# Pairing a minibinder with an exposed strand of a dehydrogenase

A β-strand with an open edge poses a double chemical problem. Its backbone amides and carbonyls need precisely aligned partners, while the side chains around it form a patchwork of greasy and charged surfaces that a binder must also match. Here that strand belonged to a Micrococcales NAD(P)-dependent dehydrogenase of the short-subunit alcohol dehydrogenase family, and the binder was a 63-residue miniprotein.

Target sequence: MASIHGSVAAVNNGAYTAAKHGVVGITKNAAAEYGEQGLRINSVGPGCITTPLLENSMDAETFEGLKAKHPLGRLGTAEEVAKLVNFLLSDDASFVTGAYYLIDGGYTAV

Starting binder sequence: HRAHPPRLDIVIVREGEGARALRRLQRQLMAAIRAWLERQERPDAPDAPERVVLVPERDPPAQ

Backbone model:
């Protein structure tokens, strides 16, 4: 893991927005330009990610409503996002490049 | 393995929004690629990571 000191490693709680088009474009352009030199580059878009602190601070009715907006019936965890990231970085994903992967428990599908 | 170019694997975790976040992401990305290319070209360059995660900051105060 390089260069993390210069950026905040925030687990996101942001809305899915038009910014995905910019990140998708950056990902595709870099993959196309540097692929022959050995670059694989992908991006992930996490949805609503919970923490124990968030669960303990949100009123129960609001939290249940938020869970119900997800087809999987829950929020995601940072570990679930990290597992996808680790897969994309691994040799098991050797032919995967230039792609954007939404990981949101189905929130945006409905 | 200097007989083949080292691989560079990057994952961007999107959580930043807006033009400032994208500009910071582009700068971070180019810096990572440049460091990796420099490692290929100069024997005394610092090692560059082969696996990089970029997390563009959310930018609430500067929105």
């Amino acid at each position: 893991m390089a260069s993390i000191h210069g950026s905040v490693a925030a687990v996101n709680n942001g809305a899915y927005t038009a910014a995905k088009h910019g990140v998708v474009g950056i990902t595709k352009n870099a993959a196309a330009e540097y692929g022959e030199q050995g670059l694989r580059i992908n991006s992930v878009g996490p949805g609503c990610i919970t923490t124990p602190l968030l669960e303990n601070s949100m009123d129960a009715e609001t939290f249940e409503g938020l869970k119900a907006k997800h087809p999987l019936g829950r929020l995601g965890t940072a570990e679930e996002v990290a597992k996808l990231v680790n897969f994309l970085l691994s040799d098991d994903a050797s032919f995967v490049t230039g792609a954007y992967y939404l990981i949101d428990g189905g929130y945006t599908a409905v | 393995h200097r007989a083949h170019p080292p691989r560079l694997d990057i994952v961007i975790v999107r959580e930043g929004e807006g033009a400032r976040a994208l500009r910071r992401l582009q700068r971070q990305l180019m810096a990572a690629i440049r460091a990796w290319l420099e490692r290929q070209e100069r024997p005394d360059a610092p090692d560059a990571p082969e696996r990089v995660v970029l997390v563009p900051e959310r930018d609430p105060p500067a929105q």

Every complex described here was modeled, and every binding outcome is a prediction rather than a measurement.

In the starting model, the binder's first strand, L8 to R14, ran alongside target residues G38 to P46. Its first helix lay against the target's helical surface, and R51 on its second strand reached target L89 and D91. Each candidate was built on, and compared with, the best design so far, called the baseline.

## Q40L

Engineered into the starting binder, the Q40L mutation tightened predicted binding. Q40, in the binder's first helix, had made no persistent contact with the target, and leucine only grazed target Q37. Nearby, however, binder W36 gained packing against target Y34 and L39. The benefit may therefore have been indirect, with helix-friendly leucine helping to seat its neighbor. This candidate became the baseline.

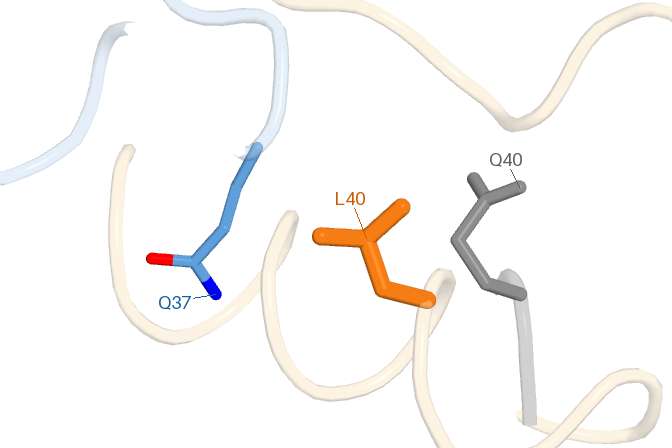
Q40L beside target Q37, with the old side chain in gray, the new one in orange and target residues in blue. Only one of the repeated predictions is pictured each time, with dashes for its possible hydrogen bonds; the text follows the consensus of the predictions, so the two can differ.

## R51F

In the modeled complex, R51F was a strongly affinity-reducing mutation. From the binder's second strand, arginine had donated a hydrogen bond to the backbone of target L89 and formed a salt bridge with target D91. Phenylalanine packed against L89 but could supply neither polar interaction, and nonpolar contact was apparently a poor substitute.

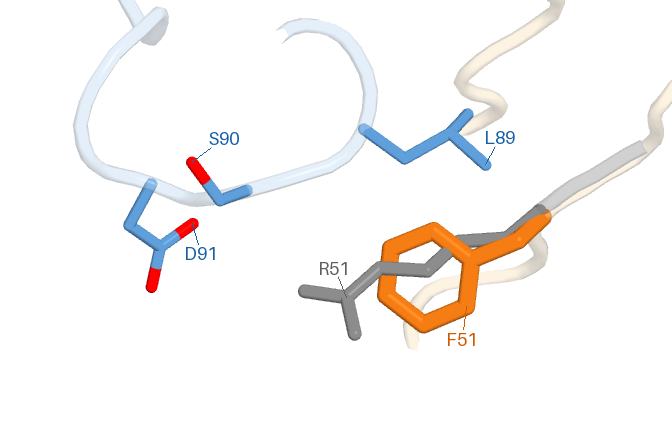
R51F with target L89, S90 and D91.

## R7F

The next mutation was R7F, and the predicted outcome was a decline in binding. R7, in the loop before the binder's first strand, had also paired with target D91, whereas phenylalanine merely brushed target G38. Binder R14 gained a hydrogen bond to the backbone of target Y16, but like charges now sat close together: binder R2 near target R40, and binder D9 near target D91. Charge balance probably suffered.

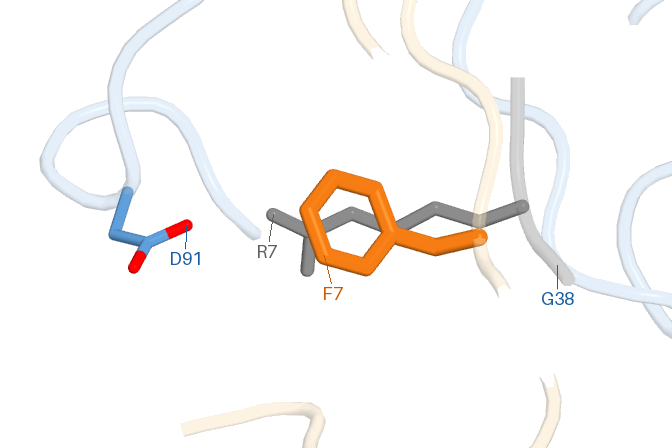
R7F with target G38 and D91.

## L25D

Relative to the baseline, L25D made a far poorer predicted binder. Leucine in the binder's first helix had rested against target I26, and with aspartate no reliable pose emerged. A carboxylate is costly to strip of water beside a hydrocarbon side chain, and aspartate also favors helices much less than leucine does. Either effect could have contributed.

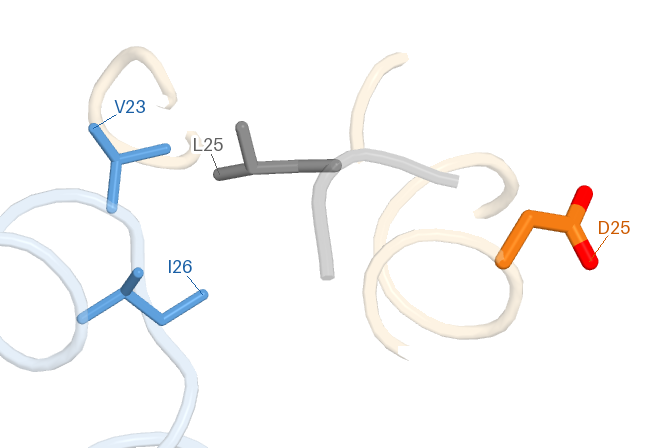
L25D, laid onto the earlier design's pose, with target V23 and I26.

## I10E and R51Q

The variant carrying I10E and R51Q, set against the baseline, was predicted to bind much more weakly. Its position on the target could not be modeled with confidence. Binder I10 had packed against target L39 and I41 while its backbone paired with R40 and N42, so glutamate brought charge to a greasy part of the strand. Glutamine at binder position 51 removed the positive charge facing target D91. Their separate costs could not be distinguished.

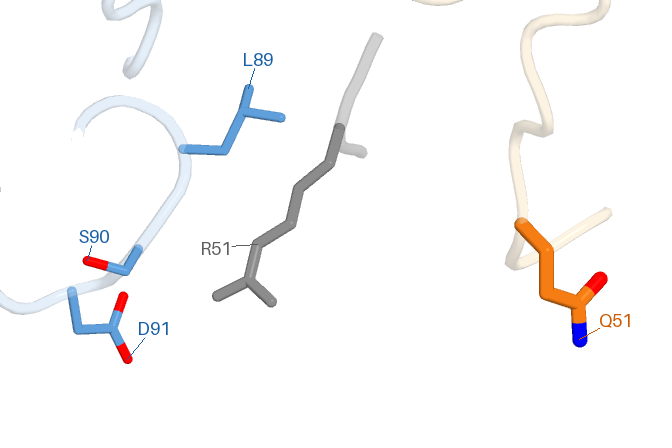
R51Q, laid onto the earlier design's pose, with target L89, S90 and D91.

## I12N

I12N gave a much worse predicted binder. Isoleucine, midway along the binder's first strand, had contacted target V23, I41 and S43, with backbone hydrogen bonds to N42 and V44. The asparagine variant had no dependable pose. Branching at the β-carbon suits isoleucine to strands, and a small polar amide probably lost both that preference and the nonpolar packing.

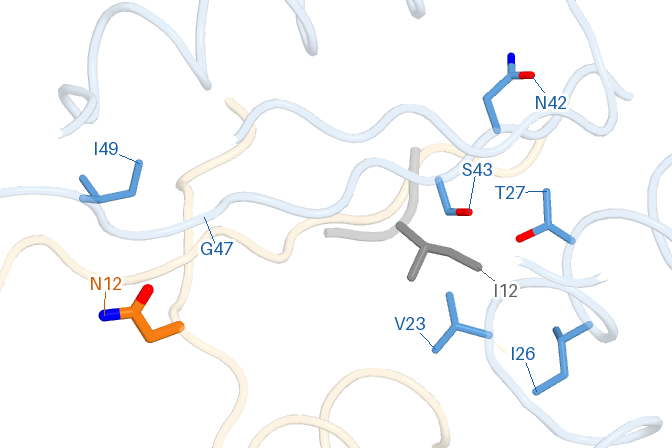
I12N, laid onto the earlier design's pose, with target V23, I26, T27, N42, S43, G47 and I49.

## I33F

Introduced into the baseline, I33F greatly loosened predicted binding. Isoleucine in the binder's first helix had leaned on target Y34. With phenylalanine the pose shifted, the ring met the target's V11 instead, and binder L29 lost its contact with target I41. The larger, rigid side chain may not have fitted the original arrangement, even though it was still hydrophobic.

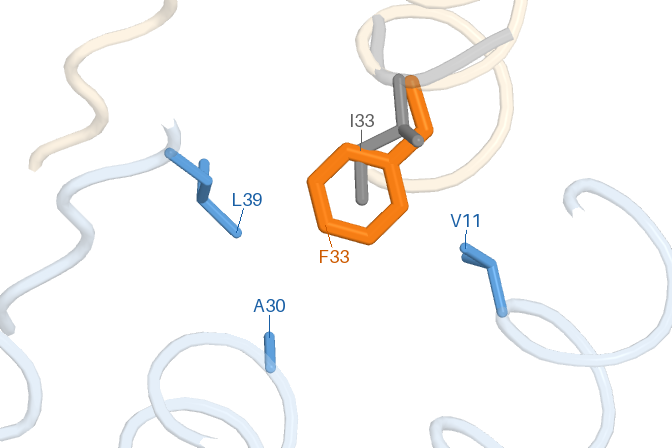
I33F, with the old binder laid onto the new pose, alongside target V11, A30 and L39.

## R51E

R51E was a sharply affinity-reducing mutation in the prediction, and it left the pose uncertain. Glutamate could not replace the hydrogen bond that binder R51 had donated to the backbone of target L89, and it would be expected to repel target D91. Together with R51F, this suggested that the site favored a positively charged hydrogen-bond donor.

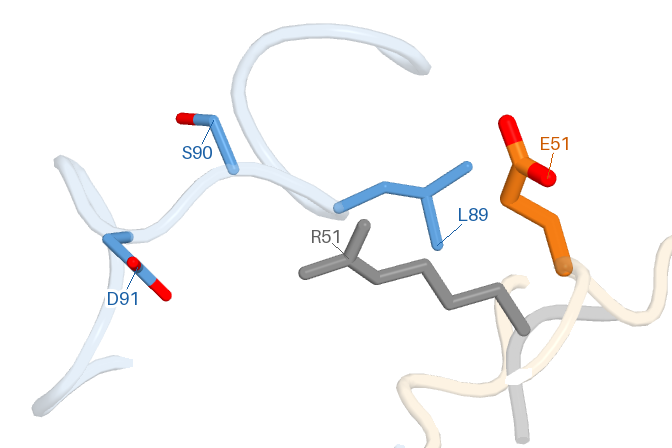
R51E with target L89, S90 and D91.

## L8Y

With the mutation L8Y, the computed outcome was a steep decline in binding. At the start of the binder's first strand, tyrosine kept leucine's packing on target L39 and its backbone bond to R40, but lost the backbone bond to G38. Binder V11 and W36 also lost contact with target V44 and Y34, respectively, and the salt bridge from binder R51 to target D91 disappeared. A poorer fit at this end may have disturbed distant contacts.

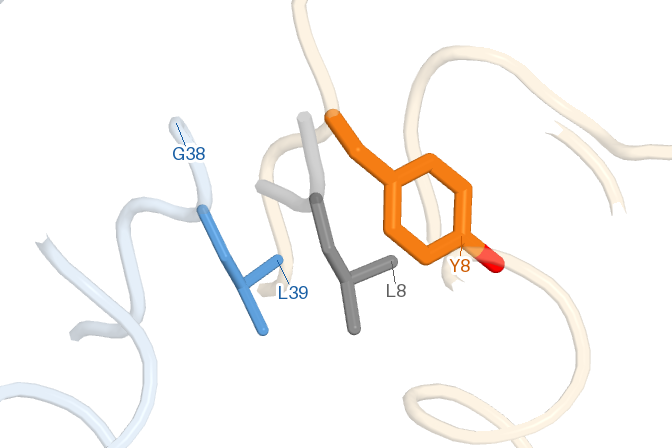
L8Y with target G38 and L39.

## Q26T and V52E

Together, Q26T and V52E made a far poorer predicted binder than the baseline. Before and after, binder helix position 26 only skimmed target I26, and strand position 52 only skimmed target L89. Elsewhere, binder L22 and V53 gained contacts with target I26 and V85, respectively, while L25 left I26 and R51 lost its salt bridge to target D91. The new negative charge beside R51 might have diverted it, but neither mutation was tested alone.

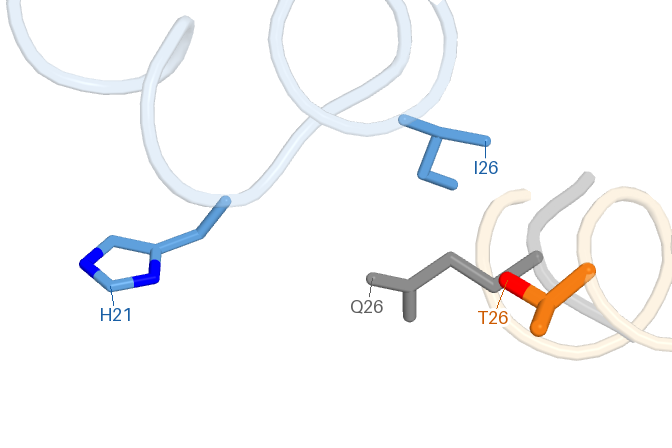
Q26T with target H21 and I26.

## L8M

Set against the baseline, the L8M variant was a much weaker predicted binder. Methionine retained both the packing on target L39 and the backbone bonds to G38 and R40. Binder L25 and W36 did lose their respective contacts with target I26 and Y34, but the local contacts did not explain so large a drop. With tyrosine also faring badly, leucine's particular shape seemed to matter.

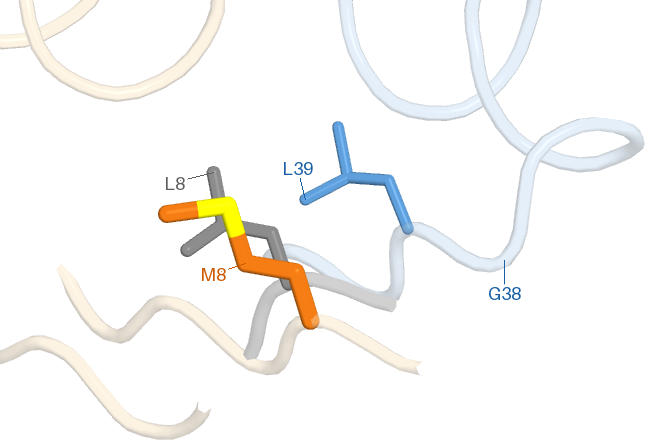
L8M with target G38 and L39.

## V13Q

V13Q produced a far worse predicted binder, with no convincing placement on the target. Valine in the binder's first strand had nestled against target V44 and P46. Those nonpolar side chains offer no hydrogen-bond partners to a glutamine amide, which probably made the longer, polar residue a poor match.

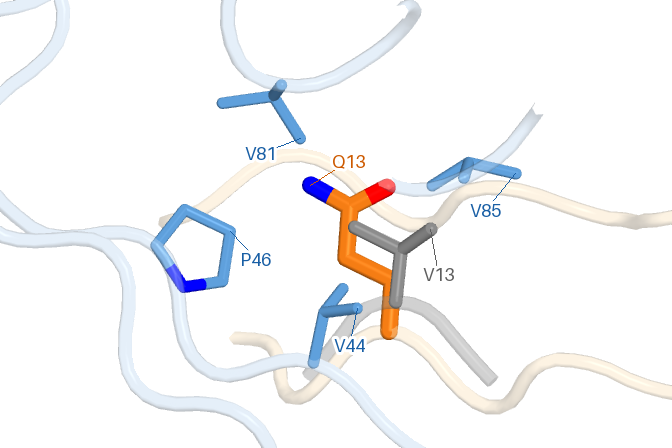
V13Q with target V44, P46, V81 and V85.

## W36H and P56I

Engineered into the baseline together, W36H and P56I tightened predicted binding. In the binder's first helix, tryptophan had spread across target Y34, Q37, G38 and L39; histidine instead hydrogen-bonded to the backbone of Q37. In the second strand, proline had made no lasting target contact, whereas isoleucine packed against target V23. Binder L37 and L40 also settled against target Q37, although L25 lost target I26.

The new hydrogen bond, the added packing and the removal of proline from a strand were all plausible benefits, so neither mutation could take the credit alone. Both joined Q40L in the new baseline.

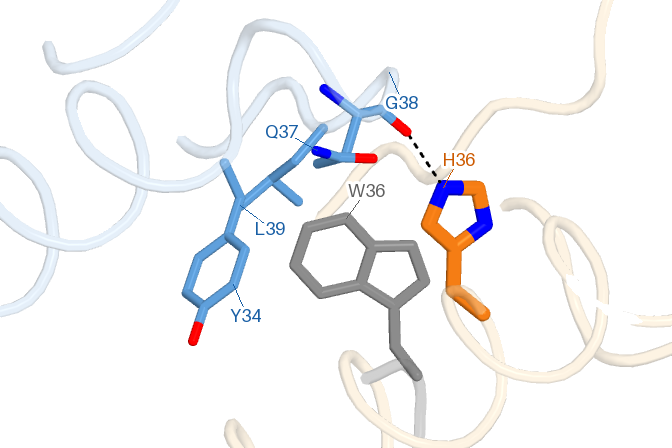
W36H with target Y34, Q37, G38 and L39.

## R14N and E17S

The combination of R14N and E17S was roughly affinity-neutral in the model. At the end of the binder's first strand, asparagine kept arginine's contact with target V23 and its hydrogen bonds to V44 and Y100, but no longer packed on Y100. In the following loop, serine traded glutamate's contacts with target G22 and V23 for a hydrogen bond to the backbone of A19. Binder L25 regained target I26. Gains and losses may have balanced, and the baseline was retained.

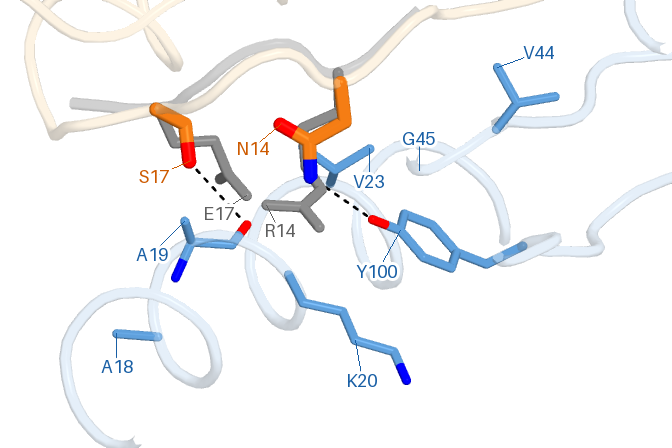
R14N and E17S with target A18, A19, K20, V23, V44, G45 and Y100.

## I12M

The binder next received I12M, and predicted binding declined. Methionine preserved the backbone pairing with target N42 and V44 and the contact with S43. It reached target I26, T27 and I41 but gave up V23, while neighboring binder V13 lost target V44. The wider reach apparently did not compensate for losing isoleucine's compact, strand-favoring shape.

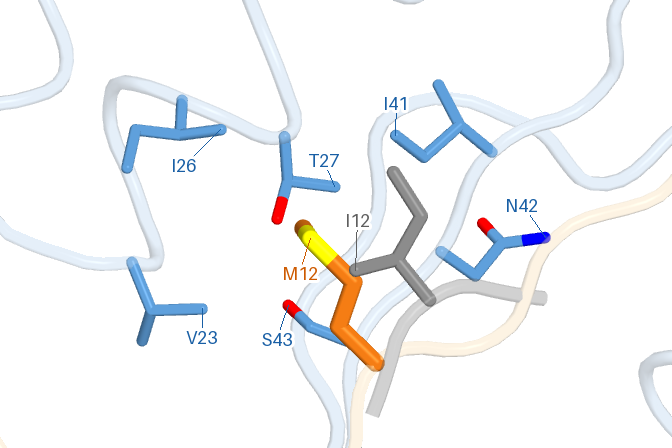
I12M with target V23, I26, T27, I41, N42 and S43.

## I12A

Relative to the baseline, I12A made a far poorer predicted binder, and no trustworthy pose was found. Alanine's methyl group was probably too short to replace isoleucine against target V23 and S43. The substitutions at binder position 12 thus suggested that nonpolar bulk was needed to hold the pose, and that β-branching refined the fit.

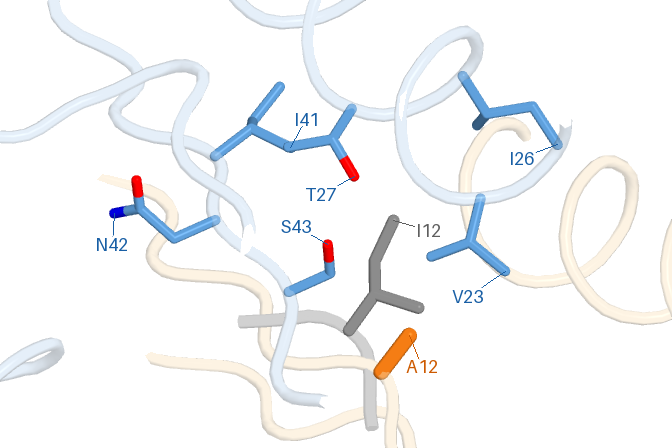
I12A with target V23, I26, T27, I41, N42 and S43.

## E57L

The E57L variant was predicted to bind much more weakly than the baseline, and its pose was unresolved. E57, in the loop after the binder's second strand, had no consistent target contact, so the interface contacts did not explain the result. An effect on the binder's own fold or charge remained possible.

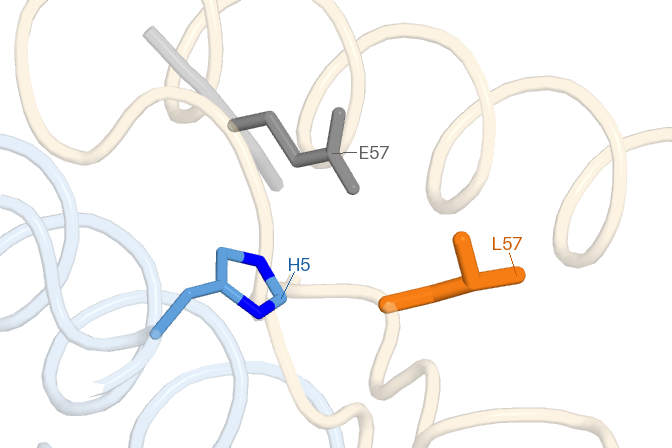
E57L, laid onto the earlier design's pose, with target H5.

## D9E

D9E gave a worse predicted binder. On the binder's first strand, glutamate kept aspartate's packing and salt bridge with target R40 and also touched L89, but its extra methylene brought negative charge close to target D91. Binder L22 and L25 gained contacts with target V23 and I26, respectively. Meanwhile, binder I10 lost target L39, L29 lost I41, and H36 lost its hydrogen bond to Q37. Repulsion may have unsettled the fit.

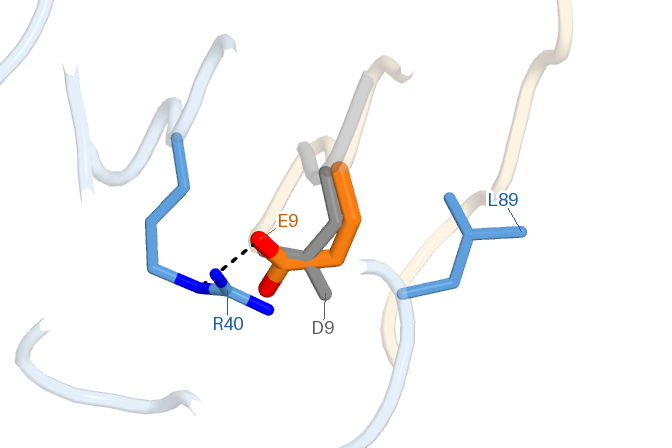
D9E with target R40 and L89.

## The resulting design

The best design overall carried Q40L, W36H and P56I. It was predicted to bind far better than the starting binder, and its interface was modeled with confidence.

Final binder sequence: HRAHPPRLDIVIVREGEGARALRRLQRQLMAAIRAHLERLERPDAPDAPERVVLVIERDPPAQ

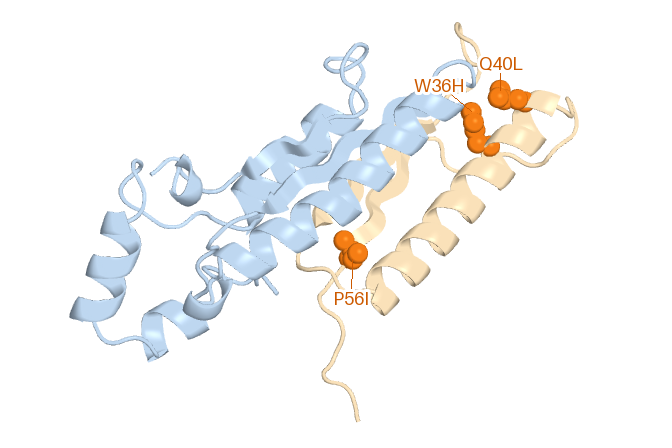
The whole final complex, with the target in pale blue, the binder in pale orange and side chains that differ from the start as orange spheres.

## What this target wants from a binder

The predictions favored a binder strand paired with the backbone of target G38, R40, N42 and V44 and lined with well-fitted aliphatic side chains. Binder L8 and I10 covered target L39 and I41, I12 met V23, and V13 met V44 and P46. Binder V11, never mutated, lay against target V85, L88 and L89.

Beside that strand, the models favored positive charge at binder positions 7 and 51 facing target D91, and a short acidic side chain at position 9 facing target R40. On the helix, they preferred leucine to aspartate at 25, isoleucine to phenylalanine at 33, and leucine to glutamine at 40. Histidine at 36 and isoleucine at 56 were favored as a pair, while positions 14 and 17 tolerated a joint change to smaller polar residues.

The predictions argued against polar or undersized residues on the strand's greasy contacts, methionine or aromatic replacements for closely fitted branched side chains, and negative charge near target D91. Even binder positions with little or no target contact, such as 57, could not be assumed free to change.